Client: What does the starting design look like on its target, an inorganic pyrophosphatase from the Terrabacteria group?

Target: MTCIVEIPKGSRNKYEYDPEIGAIKLDRFISASVVYPTDYGYVPETLAPDGDPLDVLVCVSEPTFPGCFVVAKAVGLFKMSDEKGSDDHVVCVPCEDPGWNSLEDVDDLPAQLRAEIGHFFTVYKDLDPDRHSEVEGWAGRDAAREAIQKARQAYRDDKSD

Starting minibinder: MSAAEERSRARRQRILPIAKVFLAMWIRRYREEGGRMSPEERQALAARIALSVRSIEYIQSLD

The two are predicted to dock like this:
């Protein structure tokens, strides 16, 4: 699948473009003192249960950049919810990165990385009023592939209306 | 346009100008500083520029 990166690994920052200034403006995203443990982005032309495109975490050794496309394969599904309901994230690896492309399923993910992902989503909203998140655990490659297929189908069904 | 299409378009419209600003910055750096870079640094920057161009083209191909 192809995905688009929005927040590179190691960042707390969300950026936006300000046309009045003609420059990138900082739009602070994370209030807690934590950073994304992977690249973060989405799968184009998908509709997740929360009404947004399907979220992805892309395992990288070095961060990419905002707007970078990545051809990736799903290896797991990180299951979580927030105040708006289900908020699962597909965890994937770049198909062309030999440091990562041998991974096939969730059990192949380094245990430290799984712990960091779990910790990040447990705490990243803690300083935001009336917001919360709940980590529900991990599912494997087949659950991730099903989530992608369902989100692609949901997008097509919504588009046809 | 459907609600899903509207949200997808909004997400692309937010990211695309950001990607273009980064690309312009890297092209300028390549032109102005490329002669002072090591071959490895110059190649890495050229590869980033190429990936950024392809990424922008991909985003623009989506409706």
């Amino acid at each position: 699948m192809t995905c688009i990166v929005e927040i590179p690994k190691g960042s707390r920052n969300k950026y936006e473009y300000d046309p009045e200034i003609g420059a990138i403006k900082l739009d602070r995203f994370i209030s807690a003192s934590v950073v994304y443990p992977t690249d973060y982005g989405y799968v184009p032309e998908t509709l997740a249960p929360d009404g947004d495109p399907l979220d992805v975490l892309v395992c990288v050794s070095e961060p990419t950049f905002p707007g970078c496309f990545v051809v990736a394969k799903a290896v797991g599904l990180f299951k979580m919810s927030d105040e708006k309901g289900s908020d699962d994230h597909v965890v994937c690896v770049p198909c062309e990165d030999p440091g990562w492309n041998s991974l096939e399923d969730v059990d192949d993910l380094p245990a430290q990385l799984r712990a960091e992902i779990g910790h990040f989503f447990t705490v990243y909203k803690d300083l935001d009023p009336d917001r919360h998140s709940e980590v529900e655990g991990w599912a494997g490659r087949d659950a991730a592939r099903e989530a992608i297929q369902k989100a692609r189908q949901a997008y097509r069904d919504d588009k046809s209306d | 346009m459907s609600a899903a299409e509207e949200r997808s378009r909004a997400r692309r419209q937010r990211i695309l100008p950001i990607a273009k600003v980064f690309l312009a910055m890297w092209i300028r750096r390549y032109r102005e500083e490329g002669g002072r870079m090591s071959p490895e640094e110059r190649q890495a920057l050229a590869a980033r520029i190429a990936l950024s161009v392809r990424s922008i083209e991909y985003i623009q191909s989506l409706d």

Consultant: It lays two helices against the target. The first runs from target Tyr155 and Asp158, past the acidic Glu6 and Asp55, to Tyr17, Ile24 and Pro66. The second covers target Phe65, Phe69, Ile4 and Pro44. All structures and binding outcomes here come from evaluating computed models, not from measurement.

Client: The first trial is R11V/Y58R. How does it compare with the start, our incumbent?

Consultant: It is expected to be a much weaker binder. Binder Arg11 forms salt bridges with target Glu6 and Asp55 and a hydrogen bond with Tyr40, none of which valine can supply. At binder position 58, arginine keeps target Phe69 but loses Thr2, Ile4 and Pro44. Either loss could matter.

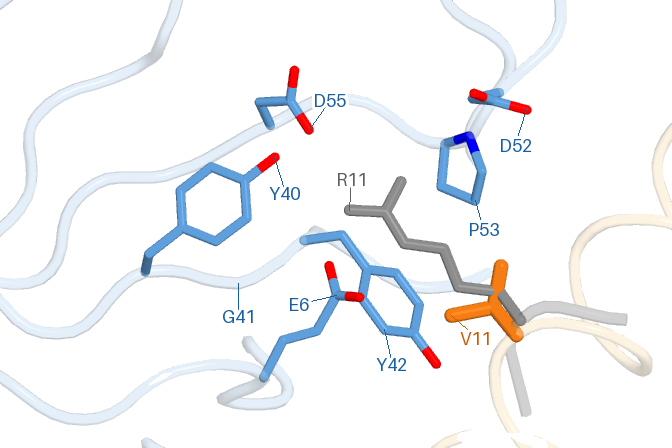
R11V is shown near target Glu6, Tyr40 and Asp55, with the old side chain gray, the new one orange and the target's residues blue. The close-ups each come from a single predicted structure, whose polar contacts are dashed; some don't hold up in repeat predictions, and the text doesn't count them.

Client: What about R54M/I59V?

Consultant: The pair is predicted to impair binding. Binder Met54 rests on target Phe69 as arginine did, while the shorter Val59 holds target Ile4 but no longer reaches Gly67. Binder Arg11 also loses its hydrogen bond to target Tyr40.

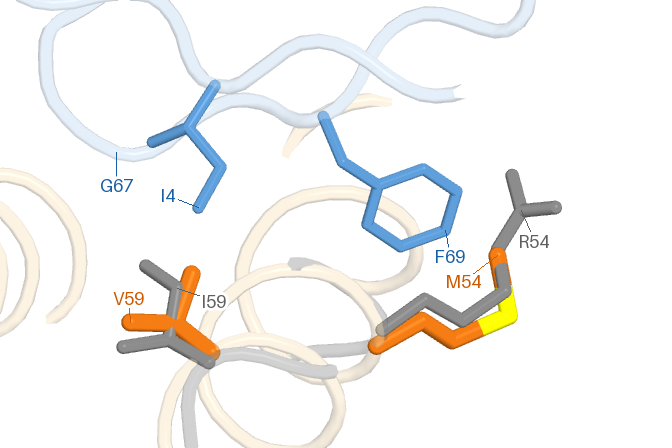
I59V and R54M are shown with target Ile4, Gly67 and Phe69.

Client: And L16A/W26F?

Consultant: Predicted binding is about the same, so the incumbent stays. Binder position 16 has no lasting contact either way, and both aromatic side chains at 26 lie against target Phe65.

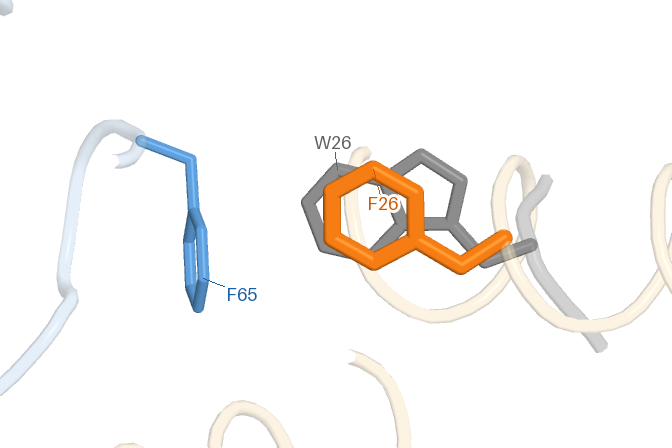
W26F is shown beside target Phe65.

Client: How does I15A/I18L fare?

Consultant: The calculation strongly disfavors it. Binder Ile15 touches target Glu6, Pro66 and Gly67, whereas alanine holds none of them. Binder Leu18 keeps target Tyr15, Ile24 and Pro66 but loses Glu16 and Tyr17. Thinner packing along the first helix is the likely cost.

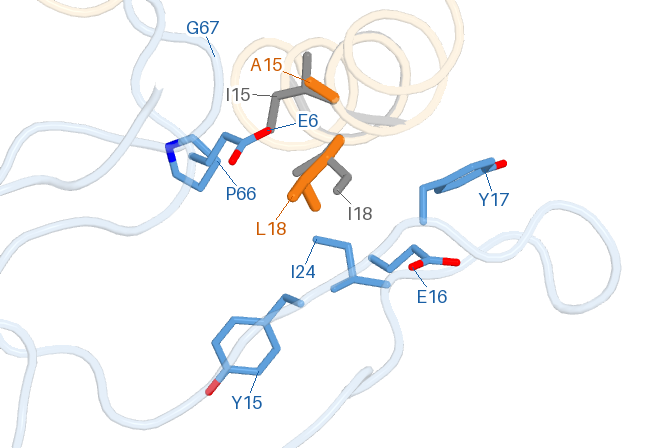
I18L and I15A are shown with target Glu6, Tyr17, Ile24 and Pro66.

Client: What happens with F22M/Y58L?

Consultant: It is predicted to diminish binding. Binder Met22 keeps target Pro66 but loses Ile24, and binder Leu58 retains only target Phe69. The aromatic rings seem to span surfaces that these replacements cannot.

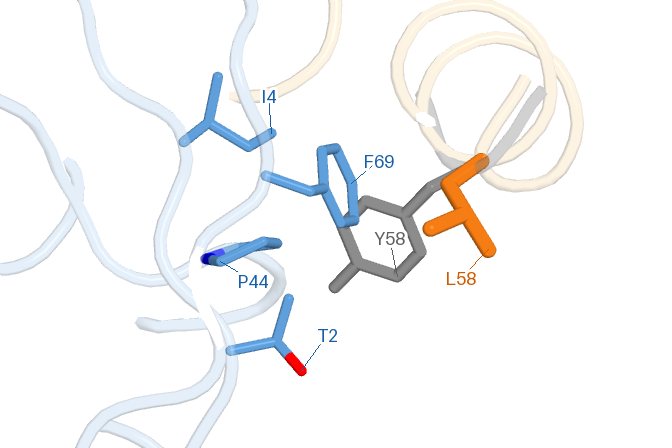
Y58L is shown with target Thr2, Ile4, Pro44 and Phe69.

Client: And R11T/I59F?

Consultant: A much weaker binder is expected. Binder Thr11 touches only target Tyr42, leaving the acidic residues without their arginine partner. Binder Phe59, despite its bulk, keeps only target Ile4 and loses Gly67.

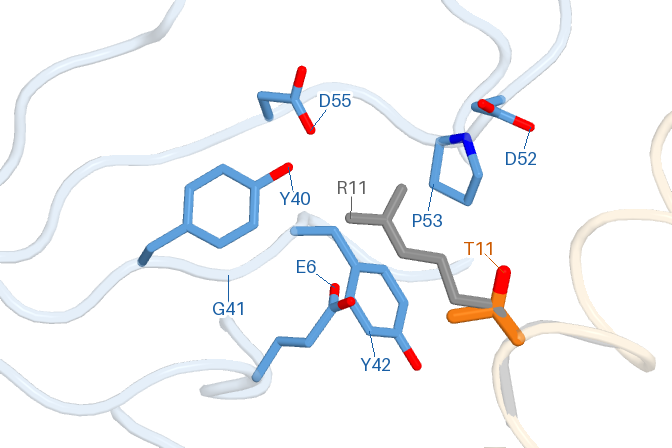
R11T is shown with target Glu6, Tyr42 and Asp55.

Client: What does F22Y/S55K do?

Consultant: It is predicted to impair binding severely. The variant has no reliable modelled placement, so its contacts cannot explain why. In the incumbent, binder Phe22 lies on nonpolar target Ile24 and Pro66, and binder Ser55 hydrogen-bonds to the backbone of target Phe69. An added hydroxyl or a long charged chain might fit those sites poorly.

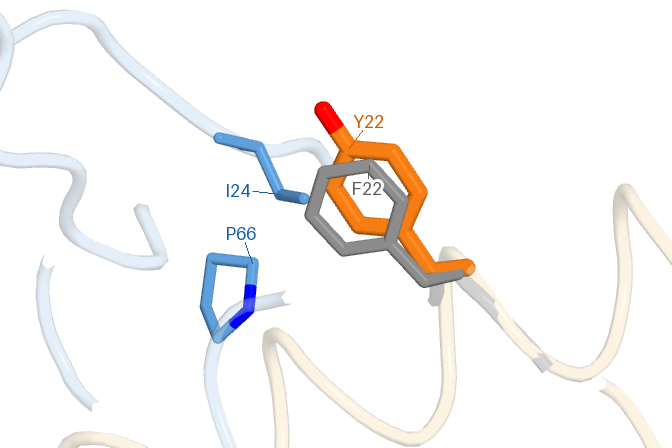
F22Y is laid onto the earlier design's pose, beside target Ile24 and Pro66.

Client: How about S52A/L62F?

Consultant: This trial is predicted to improve binding, and both mutations pass into the new incumbent. The partners are unchanged: binder Ala52 meets target Phe65, and binder Phe62 meets target Pro44 and Glu45. A less polar residue or a broader ring may suit these surfaces, but neither can be credited alone.

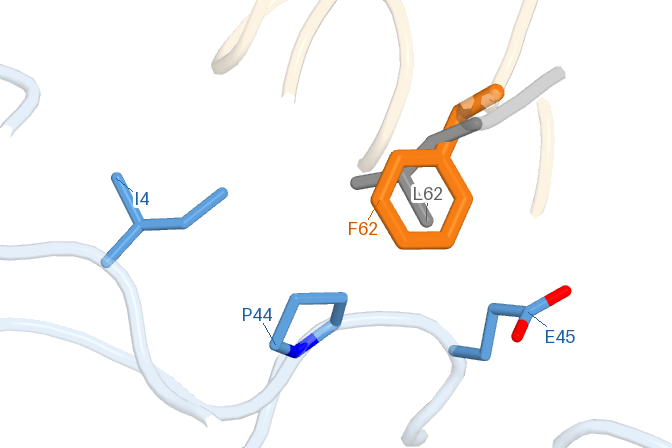
L62F is shown with target Ile4, Pro44 and Glu45.

Client: What comes of W26F/E41A?

Consultant: The calculation finds little difference, and neither mutation is kept. Binder Phe26 still meets target Phe65, and binder position 41 makes no consistent contact. Binder Phe22 and Arg48 pick up target Phe65, without evident benefit.

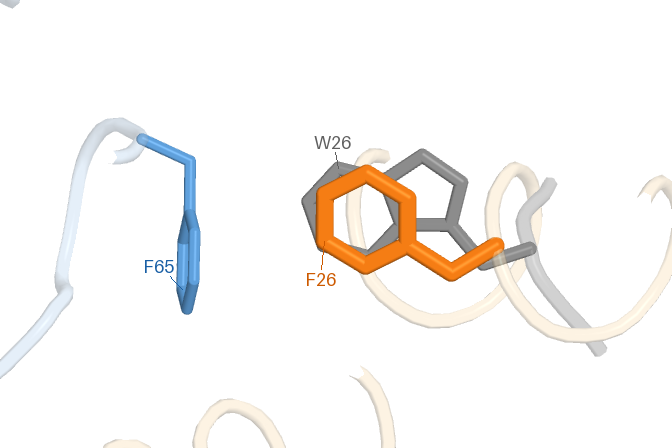
W26F is shown next to target Phe65.

Client: And S2Q/R11G?

Consultant: It is predicted to diminish binding sharply. Binder Gln2 loses serine's hydrogen bond to target Asp158. Binder Gly11 gives up the salt bridge to target Glu6 and only grazes Tyr42. Glycine may also destabilize the helix.

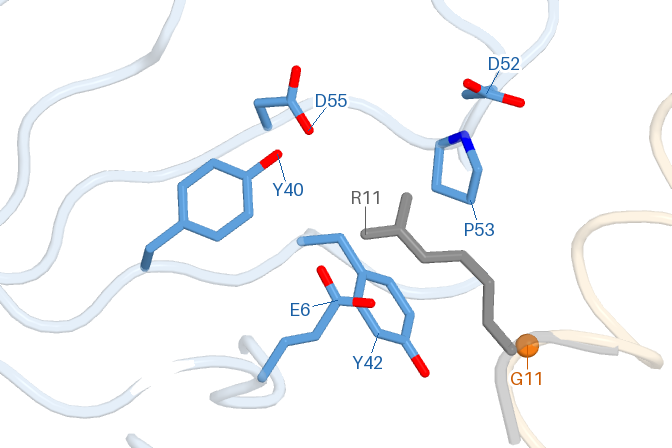
R11G is shown with target Glu6, Tyr42 and Pro53.

Client: What about S8D/W26F?

Consultant: It is expected to be a stronger binder and becomes the incumbent, carrying both mutations. Binder Ser8 only skims the target, whereas Asp8 sits against target Pro44 and Tyr155 and hydrogen-bonds to the Glu45 backbone. Binder Phe26 stays on target Phe65, and binder Arg48 gains a hydrogen bond to the backbone of target Thr64. Since earlier pairs containing W26F changed little, Asp8 is the likelier contributor.

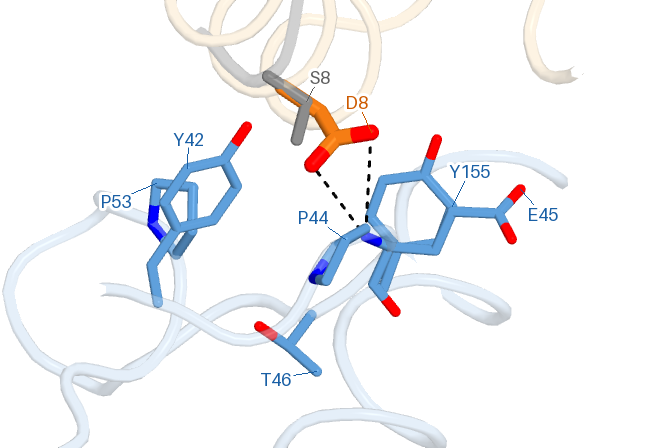
S8D is shown with target Pro44, Glu45 and Tyr155.

Client: How does D8E/F62L compare?

Consultant: It is disfavored by the calculation. Binder Glu8 keeps the backbone hydrogen bond but trades target Tyr155 for Pro53, while binder Leu62 loses target Glu45. Binder Arg11 and Arg14 also lose salt bridges to target Asp55 and Asp27, respectively, hinting at a shift along the helix.

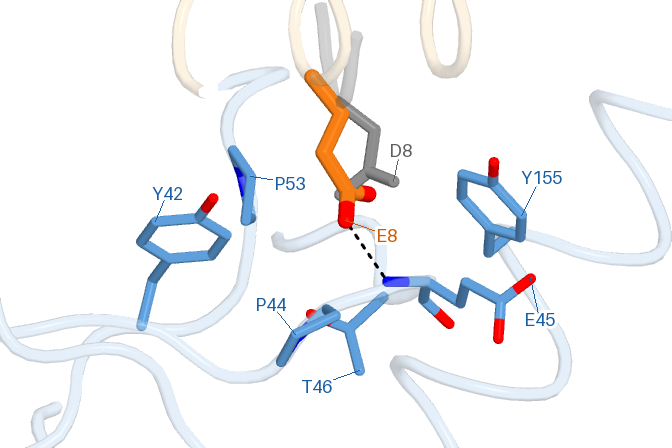
D8E is shown with target Pro44, Glu45, Pro53 and Tyr155.

Client: And E6R/P17A in the binder?

Consultant: Binding is predicted to stay level, so the incumbent stands. Binder position 6 has no steady partner, and binder Ala17 touches target Tyr17 as proline did. The salt bridge from binder Arg14 to target Asp27 disappears, suggesting it is dispensable.

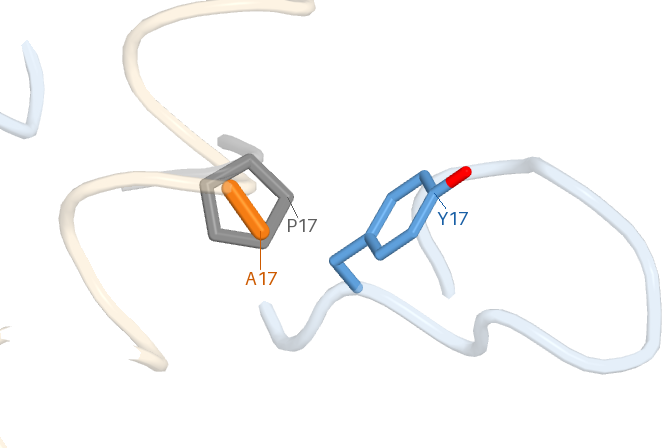
P17A is shown beside target Tyr17.

Client: What happens with E5L/S55E?

Consultant: The calculation heavily disfavors it. No trustworthy bound arrangement emerges, so any explanation is tentative. Leucine cannot reproduce binder Glu5's salt bridge to target Lys159, and glutamate may crowd binder Ser55's place against target Cys68 and Phe69.

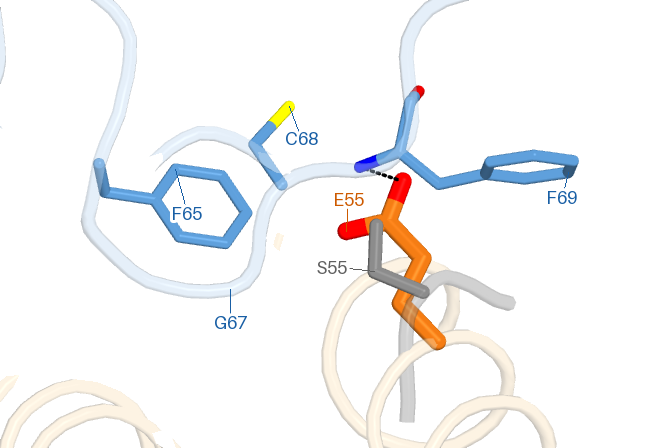
S55E is shown with target Phe65, Cys68 and Phe69.

Client: How about A4R/R11M?

Consultant: This variant is expected to be a weaker binder. Binder Met11 preserves packing against target Tyr42 and Pro53 but none of arginine's polar bonds. Binder Arg4 keeps alanine's neighbors, yet binder positions 2 and 4 both lose hydrogen bonds to target Asp158.

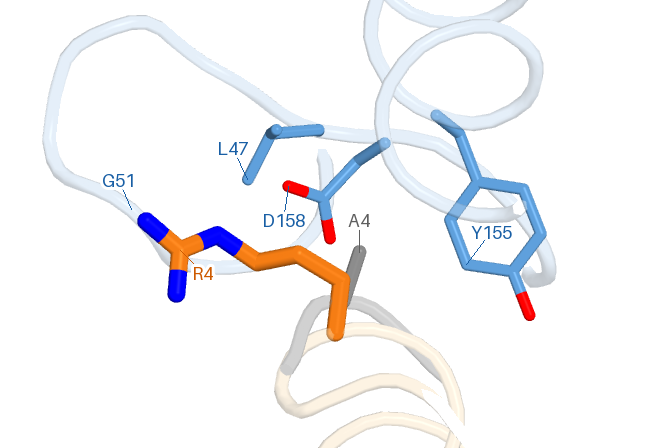
A4R is shown with target Leu47, Tyr155 and Asp158.

Client: And F26L/F62K?

Consultant: Together they are predicted to impair binding greatly. Binder Leu26 loses hold of target Phe65. Binder Lys62 gains a salt bridge to target Glu45 but gives up packing on Pro44. The new charge pair apparently cannot make up for the missing rings.

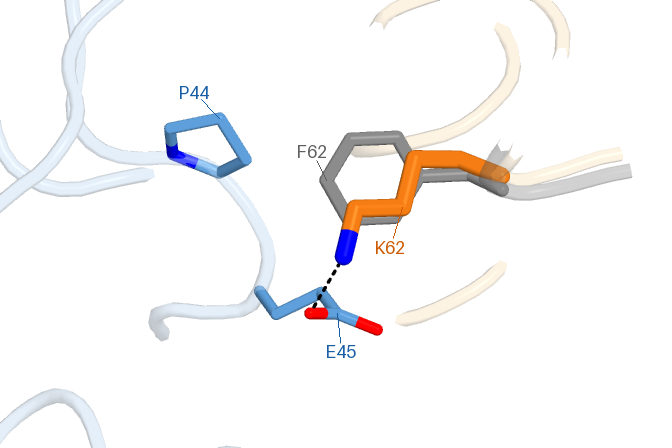
F62K is shown with target Pro44 and Glu45.

Client: What does A3F/F62L do?

Consultant: It is neither favored nor disfavored by the calculation, and the incumbent remains. Binder Ala3 only brushes target Asp158, while Phe3 reaches target Leu47 and Gly51. However, binder Arg7 loses target Gly51, and binder Leu62 loses target Glu45. These changes may cancel, or each may matter little.

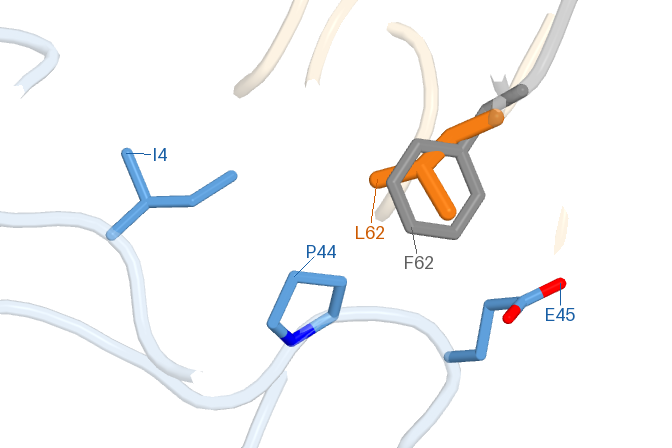
F62L is shown with target Ile4, Pro44 and Glu45.

Client: How does R7Y/I15F fare?

Consultant: It is predicted to diminish binding. Binder Tyr7 exchanges target Gly51 for Asp52 and Pro53, and binder Phe15 adds target Tyr42 to isoleucine's partners. Meanwhile, binder Arg11 loses its salt bridge to target Asp55, and binder Arg48 and Ile59 lose target Phe65 and Ile4. The added bulk may disturb the surrounding fit.

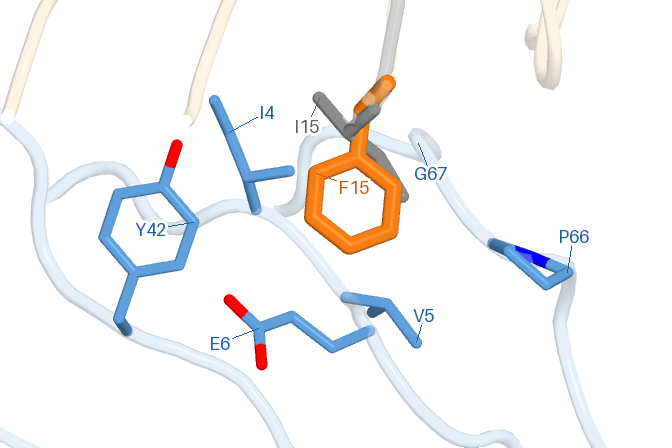
I15F is shown with target Glu6, Tyr42, Pro66 and Gly67.

Client: What about R11H/S55F?

Consultant: It is expected to be a far weaker binder. Binder His11 hydrogen-bonds to target Glu6 but makes neither of arginine's salt bridges. Binder Phe55 reaches target Ile4 and Gly67 while losing Cys68 and the hydrogen bond to the Phe69 backbone. Extra packing seems a poor substitute for those polar bonds.

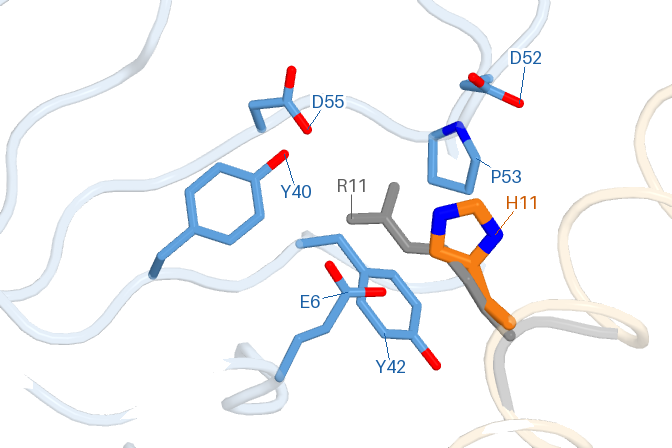
R11H is shown with target Glu6, Tyr42, Asp52 and Asp55.

Client: Which design is best overall?

Consultant: The incumbent, with S8D/W26F/S52A/L62F, is expected to be a much stronger binder than the start, and its interface is modelled with confidence.

Final design: MSAAEERDRARRQRILPIAKVFLAMFIRRYREEGGRMSPEERQALAARIALAVRSIEYIQSFD

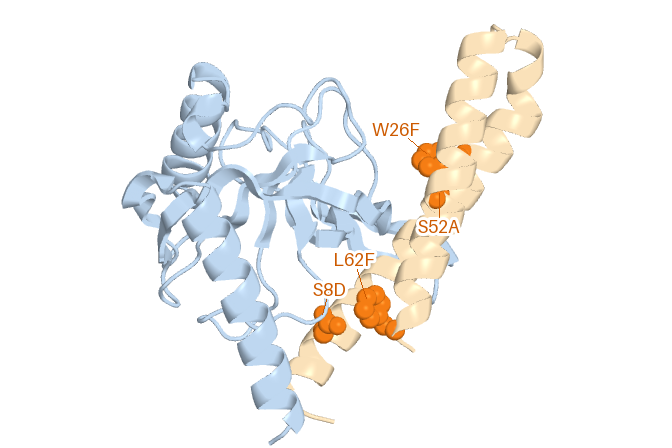
The final complex is shown with the target pale blue, the binder pale orange and the side chains that differ from the start as orange spheres.

Client: So what does this target want from a binder?

Consultant: The predictions favor well-placed polar anchors amid hydrophobic packing, though paired mutations make each position's role an inference. Binder position 11 appears to need arginine, whose length and charge reach target Glu6 and Asp55. Every trial replacing it is disfavored. Binder position 55 seems to need a small hydrogen-bonding residue like serine against target Phe69, as variants with lysine, glutamate or phenylalanine there are all strongly disfavored. Aspartate is favored at binder position 8, beside target Pro44 and Tyr155.

For packing, the predictions favor binder isoleucines at 15, 18 and 59 and aromatic rings at 22, 26 and 58, together covering target Ile4, Ile24, Phe65, Pro66 and Phe69. Either tryptophan or phenylalanine serves at 26. Binder Ala52 and Phe62 are favored as a pair, while binder positions 6, 16, 17 and 41 tolerate the changes tried. The calculations argue against trimming the hydrophobic contacts, putting a positive charge at binder position 58 or 62, and adding bulk at the expense of the polar anchors.